# Fitting a nanobody to a Treponema Hpt domain

How do you cover a greasy patch that has charges around its rim? That is the problem posed by this site on an Hpt domain-containing protein from Treponema sp. Its helices expose leucines and a phenylalanine, with aspartates and glutamates close by. A binder has to shield the nonpolar surface from water without stranding those acidic groups. Ours is a nanobody, a single antibody domain with three variable loops, CDR1 to CDR3.

Target sequence: MEEILDIQWGLNLADNDEQLYRTLLEFYLSDNKFDVKELHRLIMISKDEAASYIHRVKGASRQIGAKAASSQGQLIEDILREKATGNLAPLINVFCGIYEKTLKAVNAYLGTEEN

Starting nanobody: EVQLVESGGGLVQAGGSLRLFCAASGFTGPVEYNAWLRQAPGKRREWVALISGRGSKVYADSVKDRFTISRDNAKNTVSLQMNSLKPEDTAIYFCARREKGRPRLWGQGTQVTVSS

A model of the two together, with the target as the first chain:
């Protein structure tokens, strides 16, 4: 399983700028939130819209080093875009569990002092 | 009074370019970050570019290599150069600024429309 939050990877993507990385983590919590009800609603309306939604969440996860969420989001996106086959329901359930762990890791890091 | 005012939006054909500007006034504290965000009709707002106080930059994957954020301290402006525009870039674009120890401030937004 991919790492829940690879902080060194995320810091590297943020130019090793601690303040910038913490800003990305704050945006992850506030502006790029994942809402499973919204995903299900979009699936009922348009698989393309649902795929775009999870793509955005996947991209935000990658940027902060949330590799497990990014990897699981990719699996869901591939099925929604018909690049793979699979049962969405269990994959979305796994994503929700990973996402909750990701939020905990993000909040734990934000609770530390900045150097 | 502190203010952020966006400009430079408009209608452009796919493949074209636009440059957005965000003029800041009334700010006296150190910059924590400046940002550009966008909101397409019926969708959630998403960040597209960030620049930190020290000048480090990061871009959303969907705009990487096409958009460039810049800050001009002499003019007290932040800009977003948008190249190779696509219809999916159509949105209201907002600038944001945060000073250390103060709440994030937003502009009113500027419309960008990319036609096919």
């Amino acid at each position: 399983m991919e790492e829940i939050l690879d902080i060194q990877w995320g810091l590297n993507l943020a130019d090793n700028d601690e303040q910038l990385y913490r800003t990305l983590l704050e945006f992850y919590l506030s502006d790029n939130k994942f809402d499973v009800k919204e995903l299900h609603r979009l699936i009922m309306i348009s698989k393309d819209e649902a795929a775009s939604y999870i793509h955005r969440v996947k991209g935000a996860s990658r940027q902060i080093g949330a590799k497990a969420a990014s990897s699981q989001g990719q699996l869901i996106e591939d099925i929604l875009r018909e690049k793979a086959t699979g049962n969405l329901a269990p994959l979305i359930n796994v994503f929700c569990g990973i996402y909750e762990k990701t939020l905990k890791a993000v909040n734990a890091y934000l609770g530390t002092e900045e150097n | 009074e502190v203010q952020l005012v966006e400009s430079g939006g408009g209608l452009v054909q796919a493949g074209g370019s636009l440059r957005l500007f965000c003029a800041a006034s009334g700010f006296t504290g150190p910059v924590e970050y400046n940002a550009w965000l966008r909101q397409a009709p019926g969708k959630r707002r998403e960040w597209v570019a960030l620049i930190s106080g020290r000048g480090s930059k990061v871009y959303a994957d969907s705009v990487k290599d096409r958009f460039t954020i810049s800050r001009d301290n002499a003019k007290n402006t932040v800009s977003l150069q948008m190249n190779s525009l696509k219809p999916e870039d159509t949105a209201i674009y907002f600038c944001a600024r945060r000073e250390k120890g103060r709440p994030r401030l937003w502009g009113q937004g500027t419309q960008v429309t990319v036609s096919s």

Residues are numbered sequentially along each chain, not by an antibody numbering scheme. All the structures and effects on binding described here come from computation rather than experiment. Each mutant is built on, and compared with, the best design so far.

## R54K, S56G and R98L

What happens when CDR2 takes a lysine and a glycine while CDR3 swaps an arginine for leucine?

Result: The modelled interface deteriorates, and the starting design stays. Originally, the binder's Arg54 forms a salt bridge with target Asp17 and a hydrogen bond to the Asp15 backbone. Binder Ser56 hydrogen-bonds to both aspartates, and binder Arg98 pairs with target Glu26. The replacements only graze the target. Losing these polar links probably hurts, but the mutant cannot tell us which change matters most.

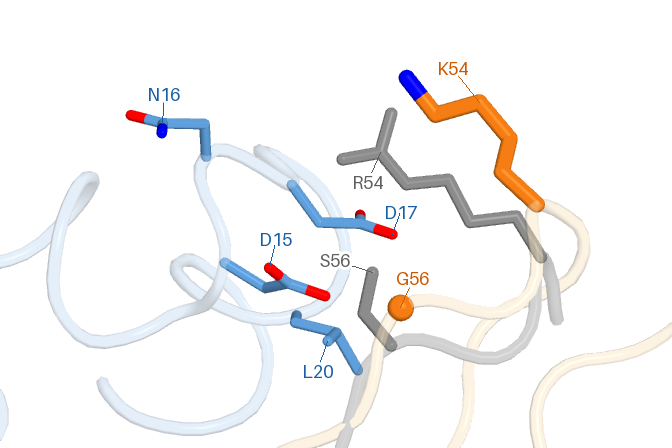
S56G and R54K near target Asp15, Asn16, Asp17 and Leu20, with old side chains in gray, new ones in orange and target residues in blue. These views use one predicted model apiece and draw its polar contacts as dashes; some don't hold up in repeat predictions, and the text doesn't count them.

## L50I

Does it matter where the side chain branches at position 50 in CDR2?

Result: The modelled interface improves, so L50I is carried forward. The binder's leucine rests on target Leu20, Leu24 and Phe27. Isoleucine, which branches closer to the backbone, keeps Leu20 and Phe27 but trades Leu24 for Thr23. Framework Leu37 of the binder also comes to lie against Phe27. Since the two side chains are equal in size and similarly greasy, shape is the likely explanation.

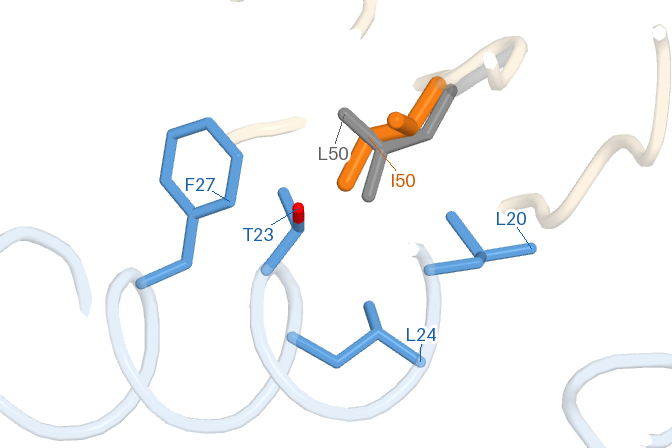
L50I beside target Leu20, Thr23, Leu24 and Phe27.

## R54K

On its own, can lysine stand in for the arginine in CDR2?

Result: The modelled interface is essentially unchanged, and Arg54 stays. Lysine gives up the salt bridge to target Asp17 and the hydrogen bond to the Asp15 backbone, so those links appear dispensable here. That points toward S56G or R98L as the trouble in the first mutant, although the background now differs at position 50.

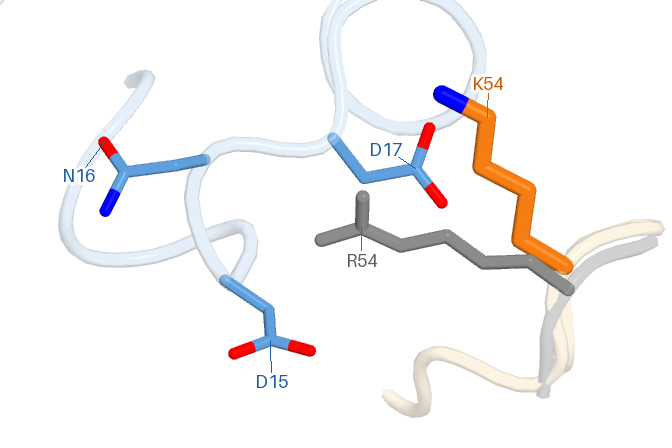
R54K with target Asp15, Asn16 and Asp17.

## R104F

How does an aromatic ring fare in place of Arg104 in CDR3?

Result: The modelled interface deteriorates sharply, and the change is dropped. The binder's arginine does two jobs, lying against target Phe27 and forming a salt bridge with Asp31. Phenylalanine manages only the first, and the binder's Tyr33 also loses touch with Phe27. A purely nonpolar group seems a poor match for this boundary between greasy and acidic surface.

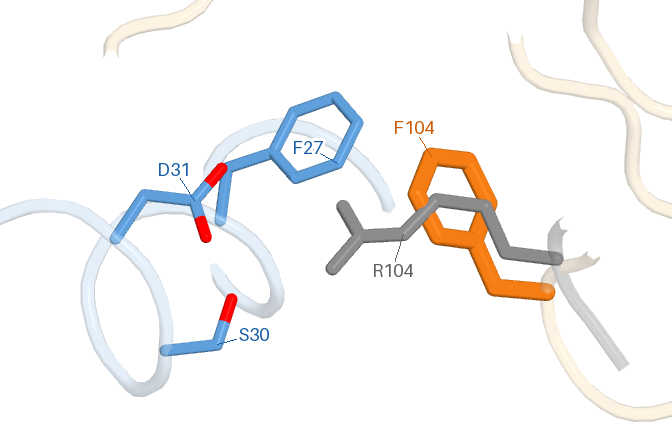
R104F near target Phe27, Ser30 and Asp31.

## Y33V

What if the large tyrosine in CDR1 shrinks to valine?

Result: This change improves the modelled interface and joins L50I in the best design so far. The binder's Tyr33 lies on target Thr23 and Phe27, whereas valine sits against Gln19 and Thr23. Binder Ala35 now reaches Phe27, and Ile50 picks up Leu24, suggesting that less bulk lets the neighbors settle closer. The binder's Arg104 leaves target Asp31 and is now paired with Glu26.

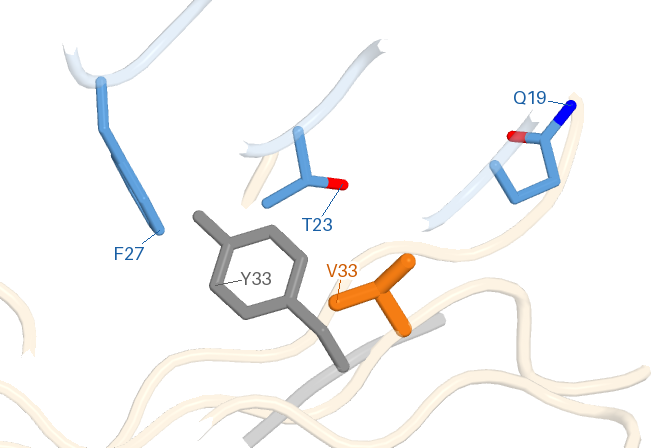
Y33V alongside target Gln19, Thr23 and Phe27.

## E32R

What does reversing a charge in CDR1 do?

Result: The modelled interface holds steady, so Glu32 remains. This binder glutamate touches target Gln19 and sits near the like charge of Glu114. Arginine removes that pairing and keeps the Gln19 contact, but forms no salt bridge. Any repulsion may have been mild to begin with.

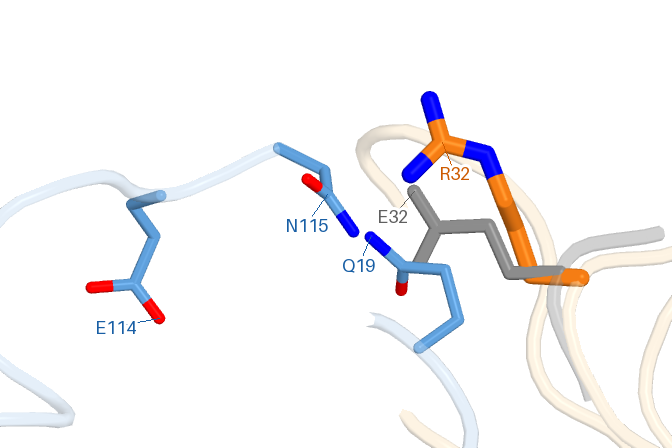
E32R with target Gln19, Glu114 and Asn115.

## S52A, V58P and R104K

How do alanine and proline in CDR2 combine with lysine in CDR3?

Result: The modelled interface deteriorates severely, and none of the changes is kept. Beforehand, binder Ser52 hydrogen-bonds to target Asp17, Val58 rests on Leu20, and Arg104 engages Glu26 and Phe27. The mutant cannot be placed reliably on the target, so there are no new contacts to read. Alanine lacks a hydroxyl, proline constrains the backbone and lysine lacks arginine's flat tip. Any of these could contribute.

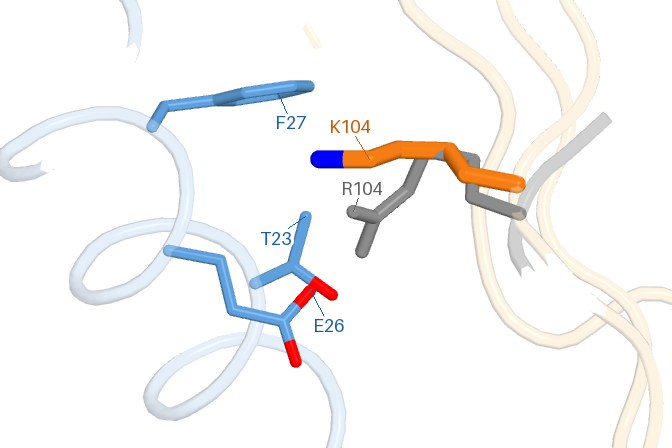
R104K, one of this mutant's changes, with target Thr23, Glu26 and Phe27.

## R104V

Can a small, branched side chain serve at position 104?

Result: With valine, the modelled interface deteriorates badly, and arginine stays. The binder's Arg104 reaches both Glu26 and Phe27 on the target, while valine makes no consistent contact. It is probably too short for the ring, and it has no charge to offer the glutamate. A new salt bridge between binder Glu46 and target Arg56 does not make up the loss.

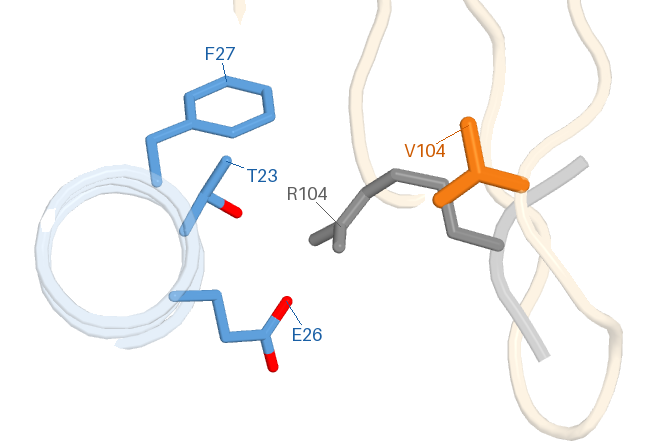
R104V near target Thr23, Glu26 and Phe27.

## S52Y

What happens when Ser52 in CDR2 becomes tyrosine, which also carries a hydroxyl?

Result: The modelled interface deteriorates drastically, so the change is discarded. The binder's serine hydrogen-bonds to target Asp17 from close to the backbone. Tyrosine holds its hydroxyl at the far end of a bulky ring. Crowding is a reasonable guess, but the mutant yields no dependable binding arrangement in which to check it.

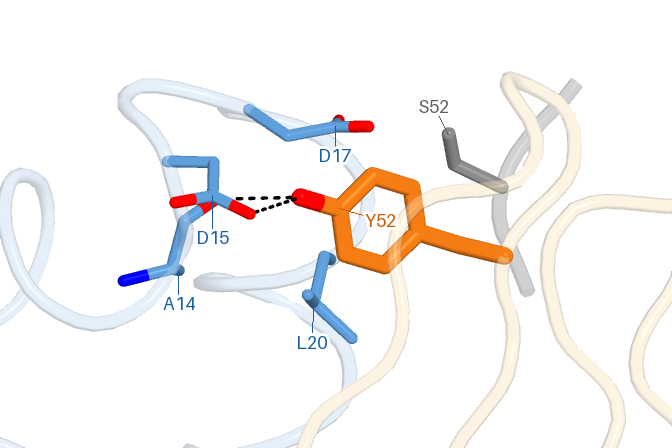
S52Y with target Ala14, Asp15, Asp17 and Leu20.

## S52A, R54I and R104Y

How does the binder respond to two nonpolar changes in CDR2 plus a tyrosine in CDR3?

Result: Again the modelled interface deteriorates steeply, and the best design so far stands. Binder Ala52 cannot make serine's hydrogen bond to target Asp17, and Ile54 loses arginine's salt bridges to Asp15 and Asp17. Tyr104 keeps the contact with target Phe27 but not the pairing with Glu26. Acidic groups lose partners in two regions at once, so the blame cannot be assigned to one change.

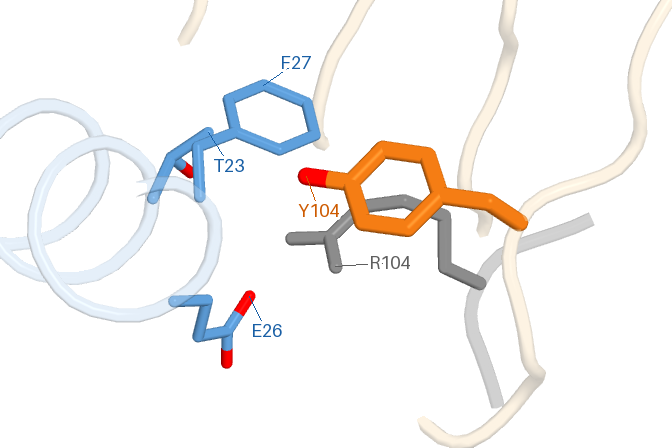
R104Y, one of this mutant's changes, beside target Thr23, Glu26 and Phe27.

## R104Q

Is a long, polar, uncharged side chain enough at position 104?

Result: Glutamine makes the modelled interface deteriorate and is not adopted. Like the binder's arginine, it lies against target Phe27, but it cannot form the salt bridge with Glu26. The setback is smaller than with valine, perhaps because glutamine retains some reach and is comfortable near charged surface.

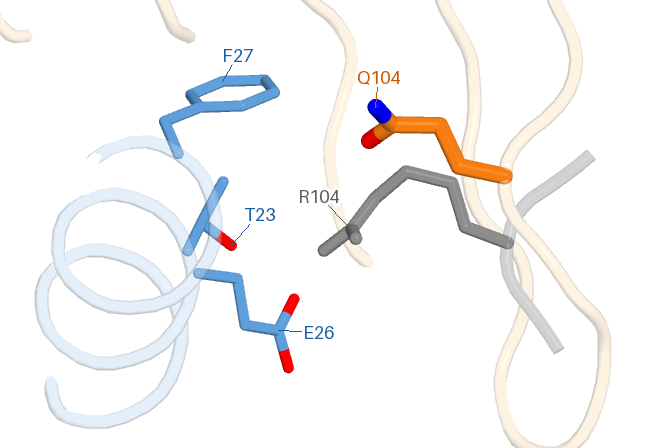
R104Q with target Thr23, Glu26 and Phe27.

## S52N

What about asparagine, a somewhat larger hydrogen-bonding residue, at position 52?

Result: The modelled interface deteriorates, leaving Ser52 in place. Asparagine keeps serine's hydrogen bond to target Asp17 and adds one to Gln19. However, binder Arg54 loses its links to target Asp15, and binder Val33 slips off Gln19. The larger side chain may displace its neighbors, a reminder that an extra hydrogen bond need not be a net gain.

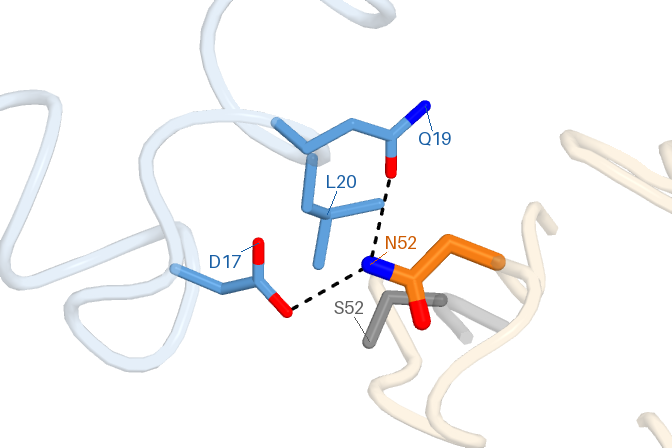
S52N near target Asp17, Gln19 and Leu20.

## R104E

What follows if position 104 turns negative?

Result: The modelled interface deteriorates here too, and Arg104 is retained. The binder's glutamate cannot pair with target Glu26 and only brushes Phe27, while binder Arg98 gains a hydrogen bond to Thr23. Curiously, charge reversal costs less than phenylalanine or valine did. Charge alone therefore cannot account for this position, and the contacts do not fully explain the order.

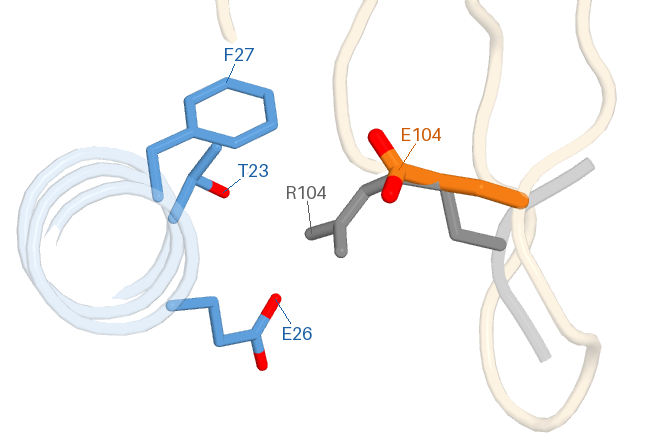
R104E beside target Thr23, Glu26 and Phe27.

## E32R, I50L and V58L

What happens when arginine at 32 is combined with leucines at 50 and 58 in CDR2?

Result: Together they improve the modelled interface, and all three are carried forward. This time binder Arg32 forms a salt bridge with target Glu114 and hydrogen-bonds to the Asn115 backbone. Binder Arg98 also reaches Glu114. Restored Leu50 keeps target Leu20, Thr23 and Leu24 but gives up Phe27, while Leu58 lies on Ala14 and Leu24 instead of valine's Leu20.

E32R alone made no difference and I50L undoes an earlier gain, so V58L is a tempting explanation. It is not tested alone, however, and the changes may depend on one another.

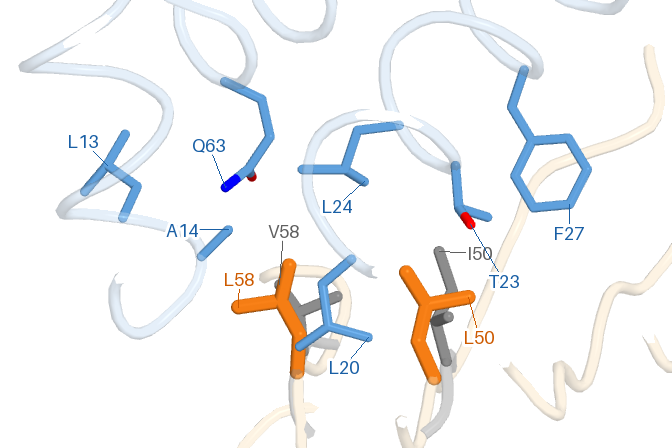
I50L and V58L among target Leu13, Ala14, Leu20, Thr23, Leu24, Phe27 and Gln63.

## G53S

Does giving Gly53 in CDR2 a side chain make a difference?

Result: The modelled interface stays about level, so glycine remains. It hardly meets target Gln19, whereas the binder's new serine hydrogen-bonds to that residue through both backbone and side chain. Such bonds may simply replace ones to water, leaving little net benefit.

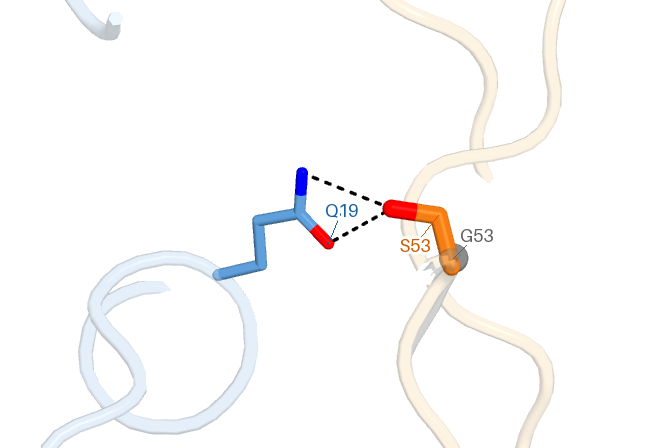
G53S next to target Gln19.

## S56N

Can asparagine take over from Ser56 in CDR2?

Result: There is no clear shift in the modelled interface, and serine is kept. It hydrogen-bonds to target Asp15 and Asp17, while asparagine holds only Asp17. Binder Arg54 loses its bond to the Asp15 backbone, but framework Trp47 gains one to target Gln63, which may compensate.

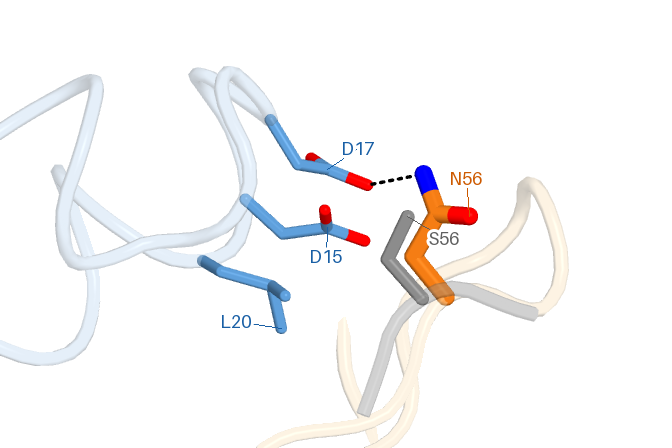
S56N with target Asp15, Asp17 and Leu20.

## R32S

What if the arginine in CDR1 is trimmed to serine?

Result: The modelled interface is much the same, and Arg32 stays. Serine loses the links to target Glu114 and Asn115 and scarcely touches Gln19, while binder Lys100 moves against Glu114. Arginine's contacts with the target's tail thus seem optional, which argues against them as the main source of the triple mutant's gain.

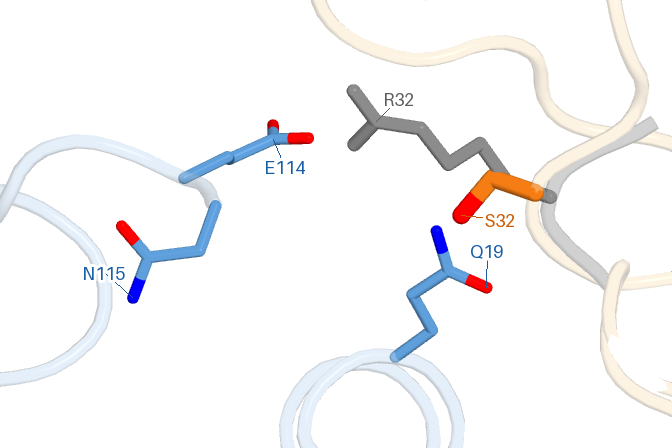
R32S near target Gln19, Glu114 and Asn115.

## What this target wants from a binder

The best design overall carries E32R, Y33V and V58L, with position 50 back at its original leucine. Its modelled interface is greatly improved over the start and is predicted with confidence.

Final nanobody: EVQLVESGGGLVQAGGSLRLFCAASGFTGPVRVNAWLRQAPGKRREWVALISGRGSKLYADSVKDRFTISRDNAKNTVSLQMNSLKPEDTAIYFCARREKGRPRLWGQGTQVTVSS

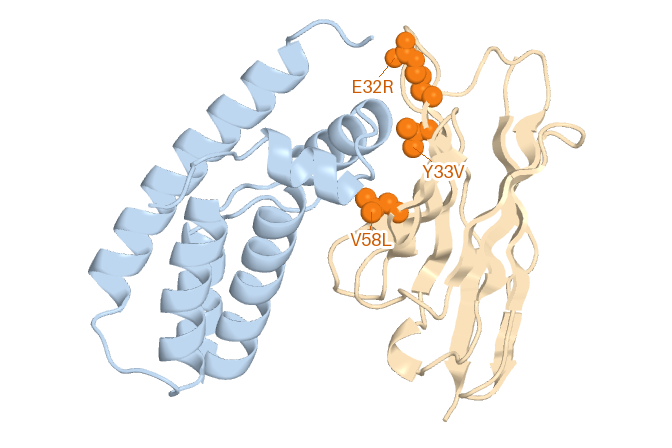
The final complex, with the target in pale blue, the binder in pale orange and side chains that differ from the start as orange spheres.

The predictions favor a closely fitted nonpolar center over the target's Leu20, Thr23, Leu24 and Phe27. On the binder, that means compact valine rather than tyrosine at 33, leucine or isoleucine at 50 depending on the neighbors, and probably leucine at 58. Binder Ala35, Leu37, Trp47 and Trp106 cover Phe27, though none was varied.

At the acidic rim, the predictions favor Arg104, which can lie against target Phe27 while pairing with Glu26, and small Ser52 facing target Asp17. A hydrogen-bonding residue at binder position 56 and arginine at 98 look worth keeping, on less direct evidence. Binder positions 32, 53 and 54 tolerate the single changes tried, even when polar contacts come or go. The main things to avoid are larger side chains at 52 and replacements for Arg104, especially nonpolar ones.